The target is a DUF1858 domain-containing protein from Thermotogae. Its site is mostly helical, joining a stretch near the N-terminus with the C-terminal helix and tail, and it mixes hydrophobic and charged side chains.

Target sequence: MIEKITGQMALKQIIEMHSDLGEALSKMGFDTCCSKMSTLEDACKDKGKNLQLVLEKLNQIVDQLNLIESIEEKFKEKI

The binder is an antibody Fv with a heavy chain (HC) and a light chain (LC), each numbered sequentially.

Starting sequences: VH: QVQLVQSGAEVKKPGSSVKVSCKASGGSFSNYALHWVRQAPGQGLEWIGRIKPGDGDTNYNQKFKGRATITADKSTSTAYMELSSLRSEDTAVYYCARTLLPGGGAIKYWGQGTLVTVSS VL: QIQLTQSPSSLSASVGDRVTITCSASSSVEYIYWYQQKPGKAPKAWIYYTYILASGVPSRFSGSGSGTDYTLTISSLQPEDFATYYCQQLEYSPLTFGGGTKVEIK

Co-folded model of the target and the binder:
Amino acid sequence: MIEKITGQMALKQIIEMHSDLGEALSKMGFDTCCSKMSTLEDACKDKGKNLQLVLEKLNQIVDQLNLIESIEEKFKEKI
Amino acid sequence: QVQLVQSGAEVKKPGSSVKVSCKASGGSFSNYALHWVRQAPGQGLEWIGRIKPGDGDTNYNQKFKGRATITADKSTSTAYMELSSLRSEDTAVYYCARTLLPGGGAIKYWGQGTLVTVSS
Amino acid sequence: QIQLTQSPSSLSASVGDRVTITCSASSSVEYIYWYQQKPGKAPKAWIYYTYILASGVPSRFSGSGSGTDYTLTISSLQPEDFATYYCQQLEYSPLTFGGGTKVEIK
């Protein structure tokens, strides 16, 4: 299970949790190509982004990935 | 983030073999199943097989068993698909594709495709 | 093995139309996956596990069905939705795809 994302998490931490999260951050205009130690909250302030809206988008991805993982734990494909 | 980069296009004669590579980057390699799927010009998608690189476990479409060999090199994060005894019907774009989650079945990430043309 | 039969094989529709694509399995499966493919491009994961939209897929798309009968629906067709859609099962070996449904602008 992937943890809920908070504004206190470093961008590097979020990117390493799952590739879809890194992809979403990049699409929203965050710098994801280098190790970033700044927190999501600080990065949002620097880019003029609404932290709550960013958190909602990222945590929708977390919820989707966790739902898929729970299905895959119960459903065993035969391939 | 996750990127699958395939080897370049190939032109082959009937009866020969082709080996297509798929280099993964931007994530763990060993924990994700990797599939090979082909598409003949103007046609649909056809599954060849898959490998689980962690233990080397393979599963092949029976149609290709005996001709297709799927391998993985964990040290280079590269998977390979070799198809032997080529014929004109094997002309297709060959894709590698990786699952969304470790140990999962859902497929998310695709390579750019490799055109293999078989002609005399 | 599981044969997936998509219907229609192609369709022509106007922007704003409701579009429904069907996928019929030769025997019961628990889940169907959907892919979108544009000419010259790799397929894109579109719907996982019958119902779950892949990240970035617009909410006008939905999936439904069970057993042998599954659908992909576009509630209000947009210009960027013109593509071929494939259904897929991976429950039984060999992994199989439907024949595709090409959606074109009228």

All structures and outcomes here are computed predictions, untested by experiment. Each mutant is compared with the parent sequence, meaning the best design so far.

Problem: What follows from HC R50Y in CDR-H2 with LC I52N in CDR-L2?

Solution: Computed binding goes down, and the parent sequence stays. HC Arg50 contacts target Ile79 and hydrogen-bonds to its backbone, whereas tyrosine finds no stable contact. LC Ile52 rests against target Gln64, Leu67 and Ile68, a largely hydrophobic patch that polar asparagine only skims. Either loss could matter.

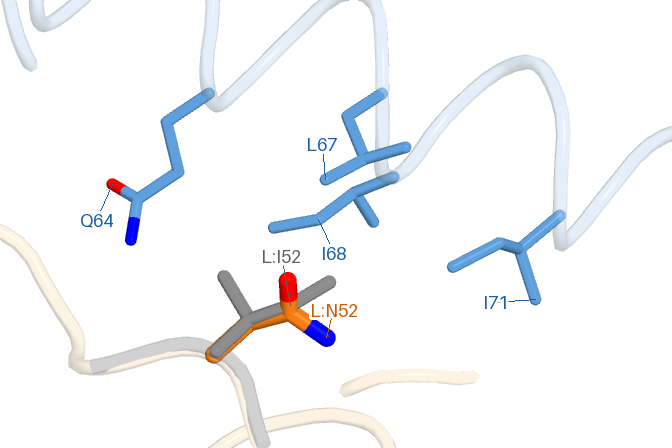
LC I52N is shown with the old side chain gray, the new one orange, and target Gln64, Leu67, Ile68 and Ile71 blue. Each close-up shows one of several predicted models, with close polar atoms joined by dashes; the text goes by what most predictions agree on, which may be fewer bonds.

Problem: How do HC N59S, LC Y48N and LC E91D fare?

Solution: They are expected to hurt. LC framework residue Tyr48 covers target Ile68, which asparagine hardly reaches. LC Asp91 in CDR-L3 still meets target Phe75 but loses the backbone hydrogen bond to target Lys78. HC position 59 in CDR-H2 is peripheral either way, making the LC mutations likelier causes.

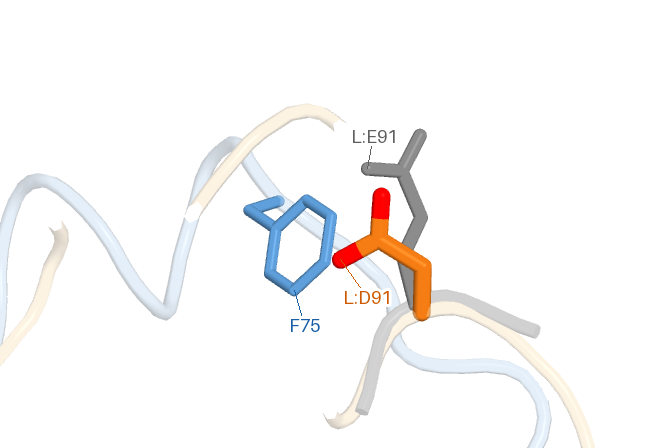
LC E91D appears beside target Phe75.

Problem: What about LC Y31D in CDR-L1 with LC L90V in CDR-L3?

Solution: Computed binding drops sharply. In the parent sequence, LC Tyr31 lies against target Ile71 and Phe75, and LC Leu90 against target Glu77. The mutant cannot be placed reliably; a charge facing those hydrophobic residues is one plausible reason.

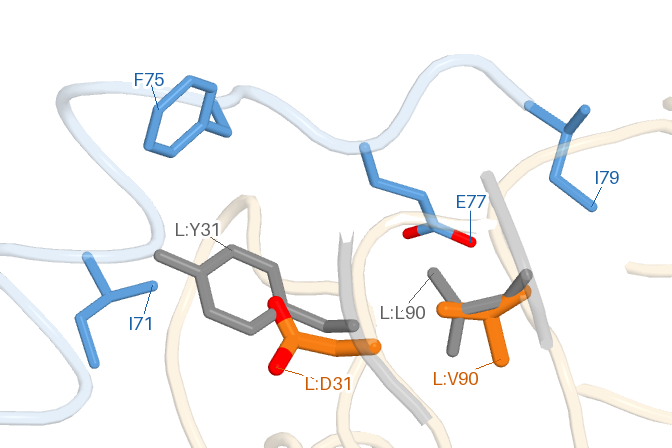
LC L90V and Y31D are drawn with target Ile71, Phe75, Glu77 and Ile79.

Problem: What happens with HC G105I in CDR-H3 plus LC I52L and S55Y in CDR-L2?

Solution: Computed binding goes up, and this mutant becomes the parent sequence. HC Ile105 keeps glycine's backbone hydrogen bond to target Glu72 and adds packing against Glu72 and Phe75. LC Tyr55 reaches target Glu23, Ala24 and Ile61, where serine only grazes the surface. LC Leu52 holds target Leu67 and Ile68 but releases Gln64. The added packing apparently outweighs lost CDR-L3 contacts with target Glu77 and Lys78, though no single mutation can take the credit.

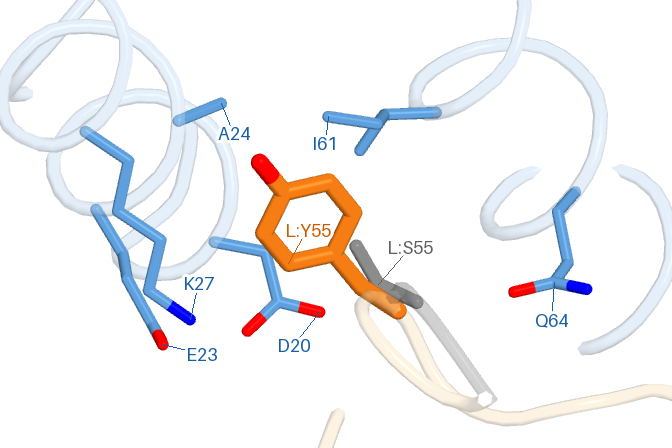
LC S55Y is shown near target Glu23, Ala24 and Ile61.

Problem: How does CDR-H3 respond to HC G103H and Y109H?

Solution: The pair is expected to help and is carried forward. HC Tyr109 touches target Ser19 and hydrogen-bonds to Asp20; the smaller histidine bonds to Ser19 instead, while HC Val2 loses its contact there. HC Gly103 brushes target Lys76, and His103 has no lasting partner. Position 109 therefore looks the likelier contributor.

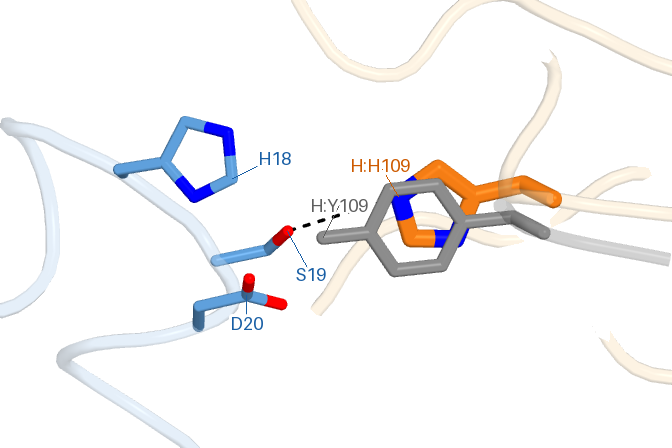
HC Y109H appears with target His18, Ser19 and Asp20.

Problem: What if the reversion HC H103G accompanies LC L90K?

Solution: Computed binding rises, and both mutations enter the parent sequence. HC position 103 has no steady partner with either residue, and LC position 90 only brushes target Ile79 before and after. The contacts do not explain this gain.

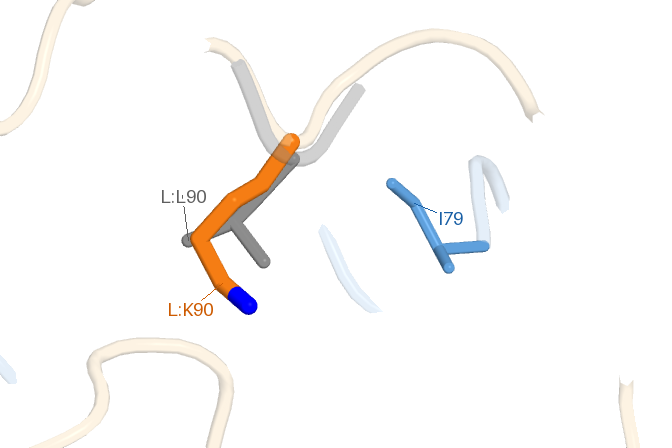
LC L90K is drawn beside target Ile79.

Problem: What do HC A106H and K108Y do in CDR-H3?

Solution: They are expected to hurt badly, so the parent sequence stands. The backbone of HC Ala106 hydrogen-bonds to target Glu72, and HC Lys108 forms a salt bridge with target Asp20. No dependable complex emerges for the mutant. Tyrosine cannot supply that positive charge, and histidine may crowd a close backbone approach.

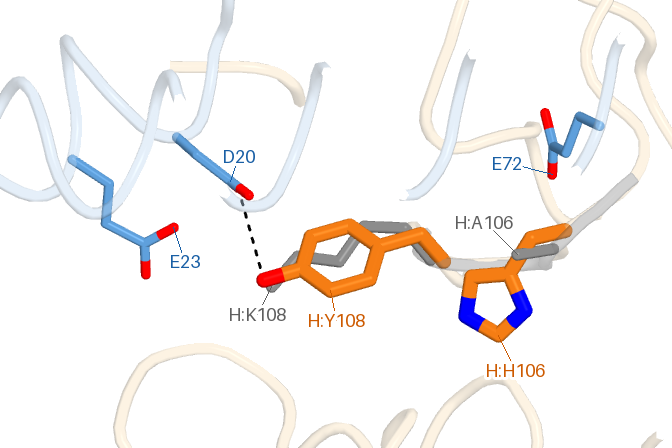
HC K108Y and A106H appear with target Asp20, Glu23 and Glu72.

Problem: Where do LC L53Y and Y55W in CDR-L2 lead?

Solution: Computed binding goes down. LC position 53 keeps its backbone hydrogen bond to target Gln64, and tryptophan covers what LC Tyr55 now covers: target Asp20, Glu23, Ala24, Lys27 and Ile61. LC Leu52, however, loses target Ile68, suggesting that the extra bulk shifts the loop.

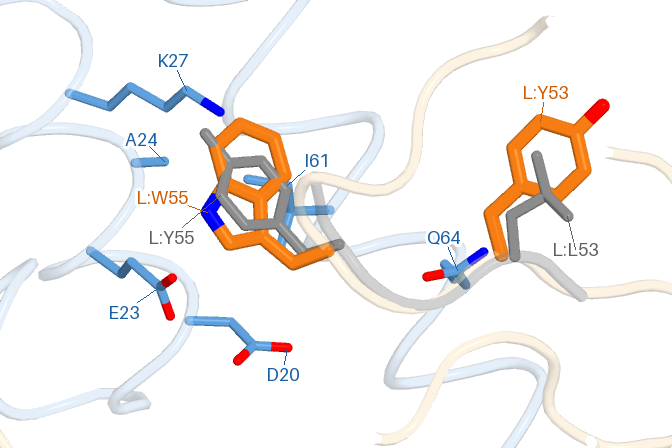
LC Y55W and L53Y are shown with target Asp20, Glu23, Ala24, Lys27, Ile61 and Gln64.

Problem: What happens when HC I105G and LC K90L bring back the starting residues?

Solution: The reversions are expected to hurt. HC Gly105 retains the backbone bond to target Glu72 but has no side chain to lay against Glu72 and Phase75. LC position 90 stays marginal, brushing target Ile79 and now Phe75, while LC Leu95 loses Ile79. The missing isoleucine is the most visible cause, although removing the lysine may also count.

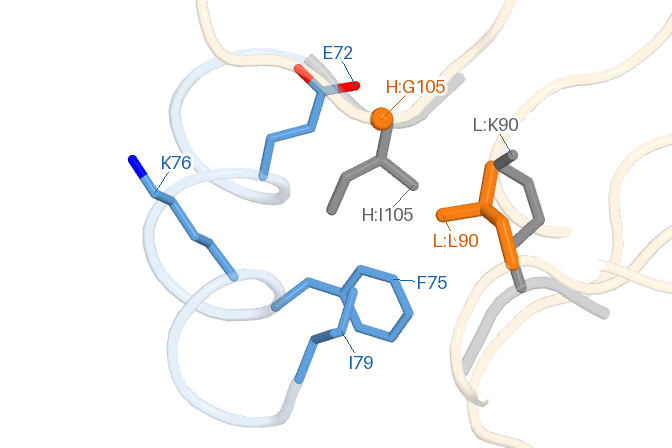
HC I105G and LC K90L are drawn with target Glu72, Phe75, Lys76 and Ile79.

Problem: How does HC L101G in CDR-H3 combine with LC E91R?

Solution: Computed binding plunges. HC Leu101 sits against target Ile68 and Glu69, whereas LC Glu91 only skims target Phe75 and Lys78. The mutant's placement is uncertain, but glycine presumably removes central packing and loosens the loop, and arginine may repel target Lys78.

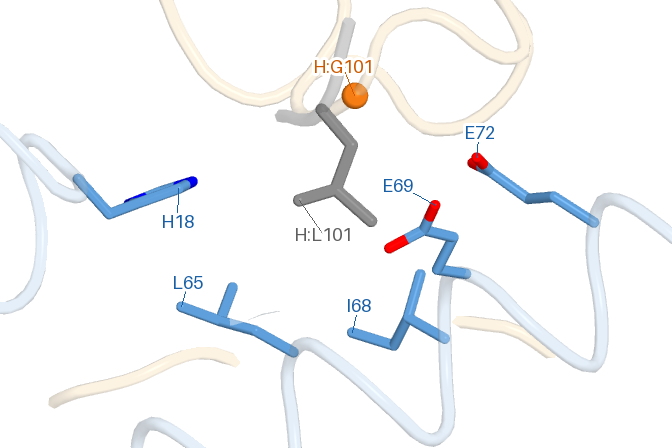
HC L101G appears with target Leu65, Ile68, Glu69 and Glu72.

Problem: What comes of HC A106T with LC Y55S?

Solution: Computed binding falls steeply. HC Thr106 keeps the backbone bond to target Glu72 and even adds a hydrogen bond there. But LC Ser55 merely grazes target Asp20 and Gln64, and LC Leu52 slips off target Ile68. Losing tyrosine's broad face probably costs more than the new bond repays.

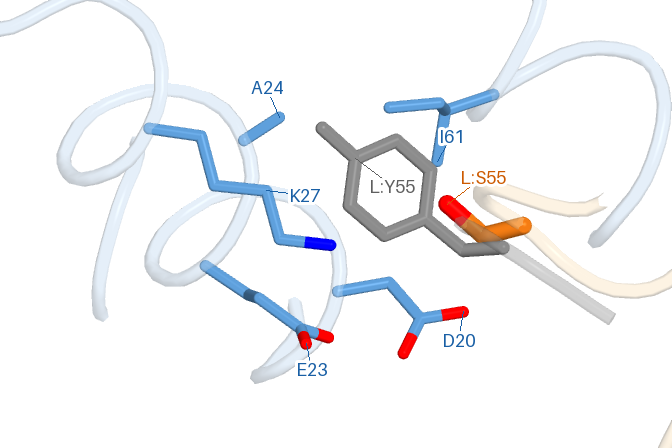
LC Y55S is shown with target Asp20, Glu23, Ala24, Lys27 and Ile61.

Problem: What is the effect of HC K52V, HC A106H and LC Y55V?

Solution: Together they are expected to hurt severely, and the modelled complex is too uncertain to read. HC Lys52 in CDR-H2 scarcely reaches target Ile79, so suspicion falls on the other positions. Histidine may disturb the backbone bond from HC position 106 to target Glu72, and valine is probably too short to span the patch beneath LC Tyr55.

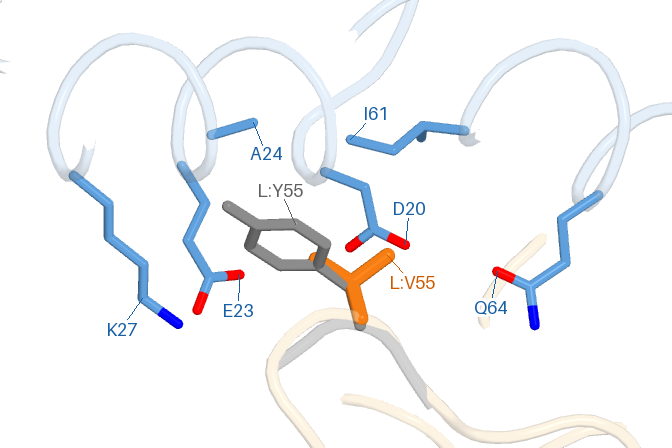
LC Y55V is drawn near target Asp20, Glu23, Ala24, Lys27, Ile61 and Gln64.

Problem: And HC L101G with LC Y31F and Y55S?

Solution: Computed binding goes far down. LC Phe31 preserves tyrosine's packing against target Ile71 and Phe75, so the ring seems sufficient for those contacts. HC Gly101, however, lets go of target Ile68 and Glu69, and LC Ser55 retains only target Asp20. A new salt bridge from HC Lys108 to target Glu23 apparently cannot compensate.

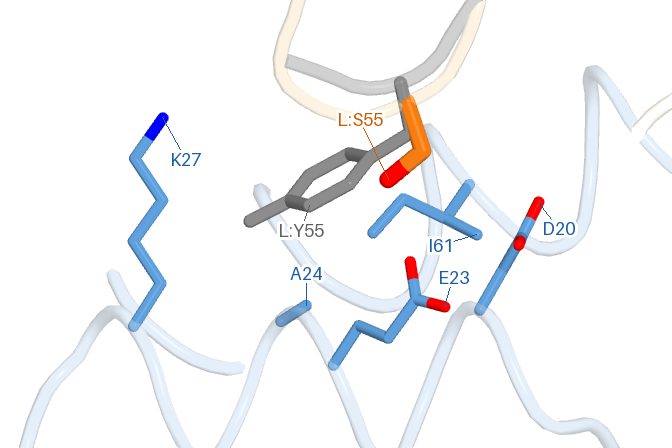
LC Y55S appears beside target Asp20, Glu23, Ala24, Lys27 and Ile61.

Problem: How do HC K52I, HC I105G and LC E91D turn out?

Solution: This mutant is expected to hurt binding. HC position 52 loses its faint contact with target Ile79, while LC Asp91 settles more firmly against target Phe75 than glutamate does. HC Gly105 gives up both isoleucine's packing and, this time, the backbone bond to target Glu72, which is probably the main cost.

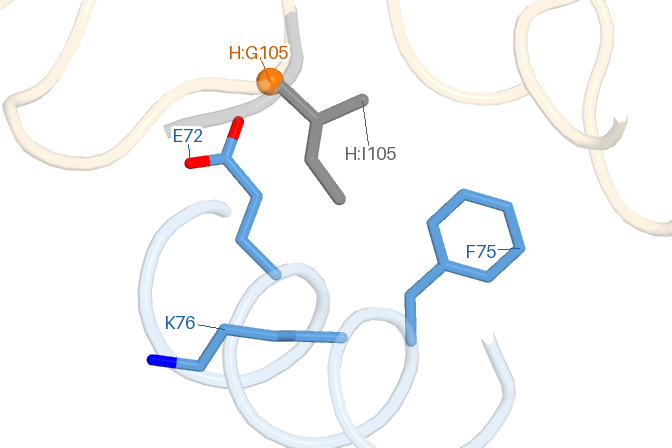
HC I105G is shown with target Glu72, Phe75 and Lys76.

Problem: What results from HC R50I with LC L53G and Y55K?

Solution: Computed binding suffers a large drop. LC Lys55 keeps target Asp20, Ala24 and Ile61 and gains a salt bridge with Glu23, but its charge lies close to target Lys27. A neutral ring may suit this mixed patch better. LC Gly53 retains the backbone bond to target Gln64, and HC Ile50 loses only a glancing contact with target Ile79. Contacts with target His18, Ser19 and Ile68 also weaken elsewhere, suggesting a wider shift.

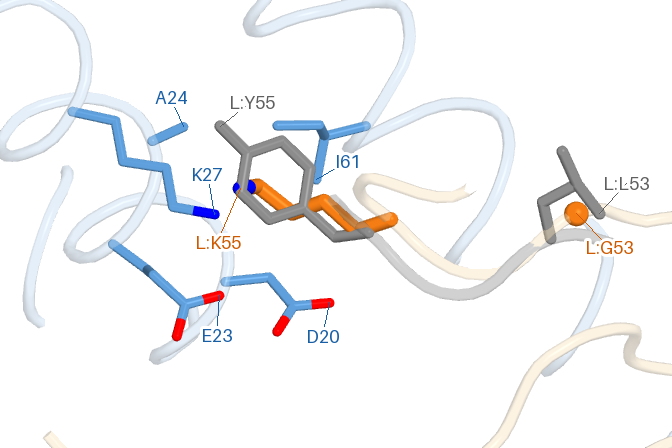
LC Y55K and L53G are drawn with target Asp20, Glu23, Ala24, Lys27 and Ile61.

Problem: What about HC A106Y with LC E91V?

Solution: They are expected to hurt greatly, and no trustworthy complex is obtained. LC Glu91 has only light contacts with target Phe75 and Lys78 to lose. More plausibly, tyrosine at HC position 106 obstructs the backbone's approach to target Glu72, as histidine may, though neither is tested alone.

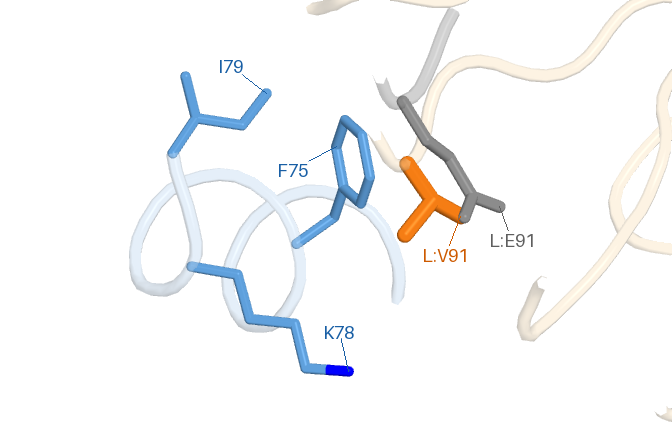
LC E91V appears with target Phe75, Lys78 and Ile79.

The best design overall carries HC G105I and Y109H with LC I52L, S55Y and L90K. Its computed binding is far better than the starting design's, and its interface is predicted with confidence.

Final sequences: VH: QVQLVQSGAEVKKPGSSVKVSCKASGGSFSNYALHWVRQAPGQGLEWIGRIKPGDGDTNYNQKFKGRATITADKSTSTAYMELSSLRSEDTAVYYCARTLLPGGIAIKHWGQGTLVTVSS VL: QIQLTQSPSSLSASVGDRVTITCSASSSVEYIYWYQQKPGKAPKAWIYYTYLLAYGVPSRFSGSGSGTDYTLTISSLQPEDFATYYCQQKEYSPLTFGGGTKVEIK

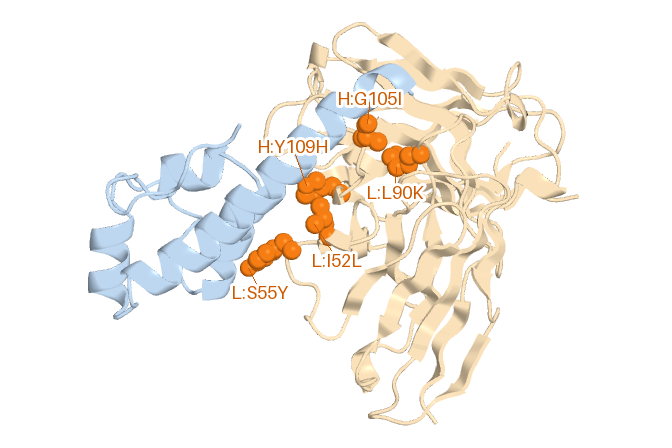
The final complex shows the target in pale blue, the binder in pale orange, and side chains that differ from the start as orange spheres.

The predictions favor hydrophobic cover along the target's C-terminal helix, especially Ile68, Ile71 and Phe75. Aliphatic HC Leu100, HC Leu101, HC Ile105 and LC Leu52 supply it, along with the rings of LC Tyr31, Tyr48 and Tyr49. LC Tyr55 extends that cover to the patch around target Ala24 and Ile61. Polar anchors complete the fit: the backbones of HC positions 105 and 106 bond to target Glu72, HC Lys108 pairs with target Asp20, and HC His109 bonds to target Ser19.

Because the mutations come in groups, the cautions are inferences. The predictions argue against glycine at HC position 101 or 105, bulky rings at HC position 106, small polar residues at LC positions 31, 48 and 52, and a smaller, larger or positively charged replacement for LC Tyr55.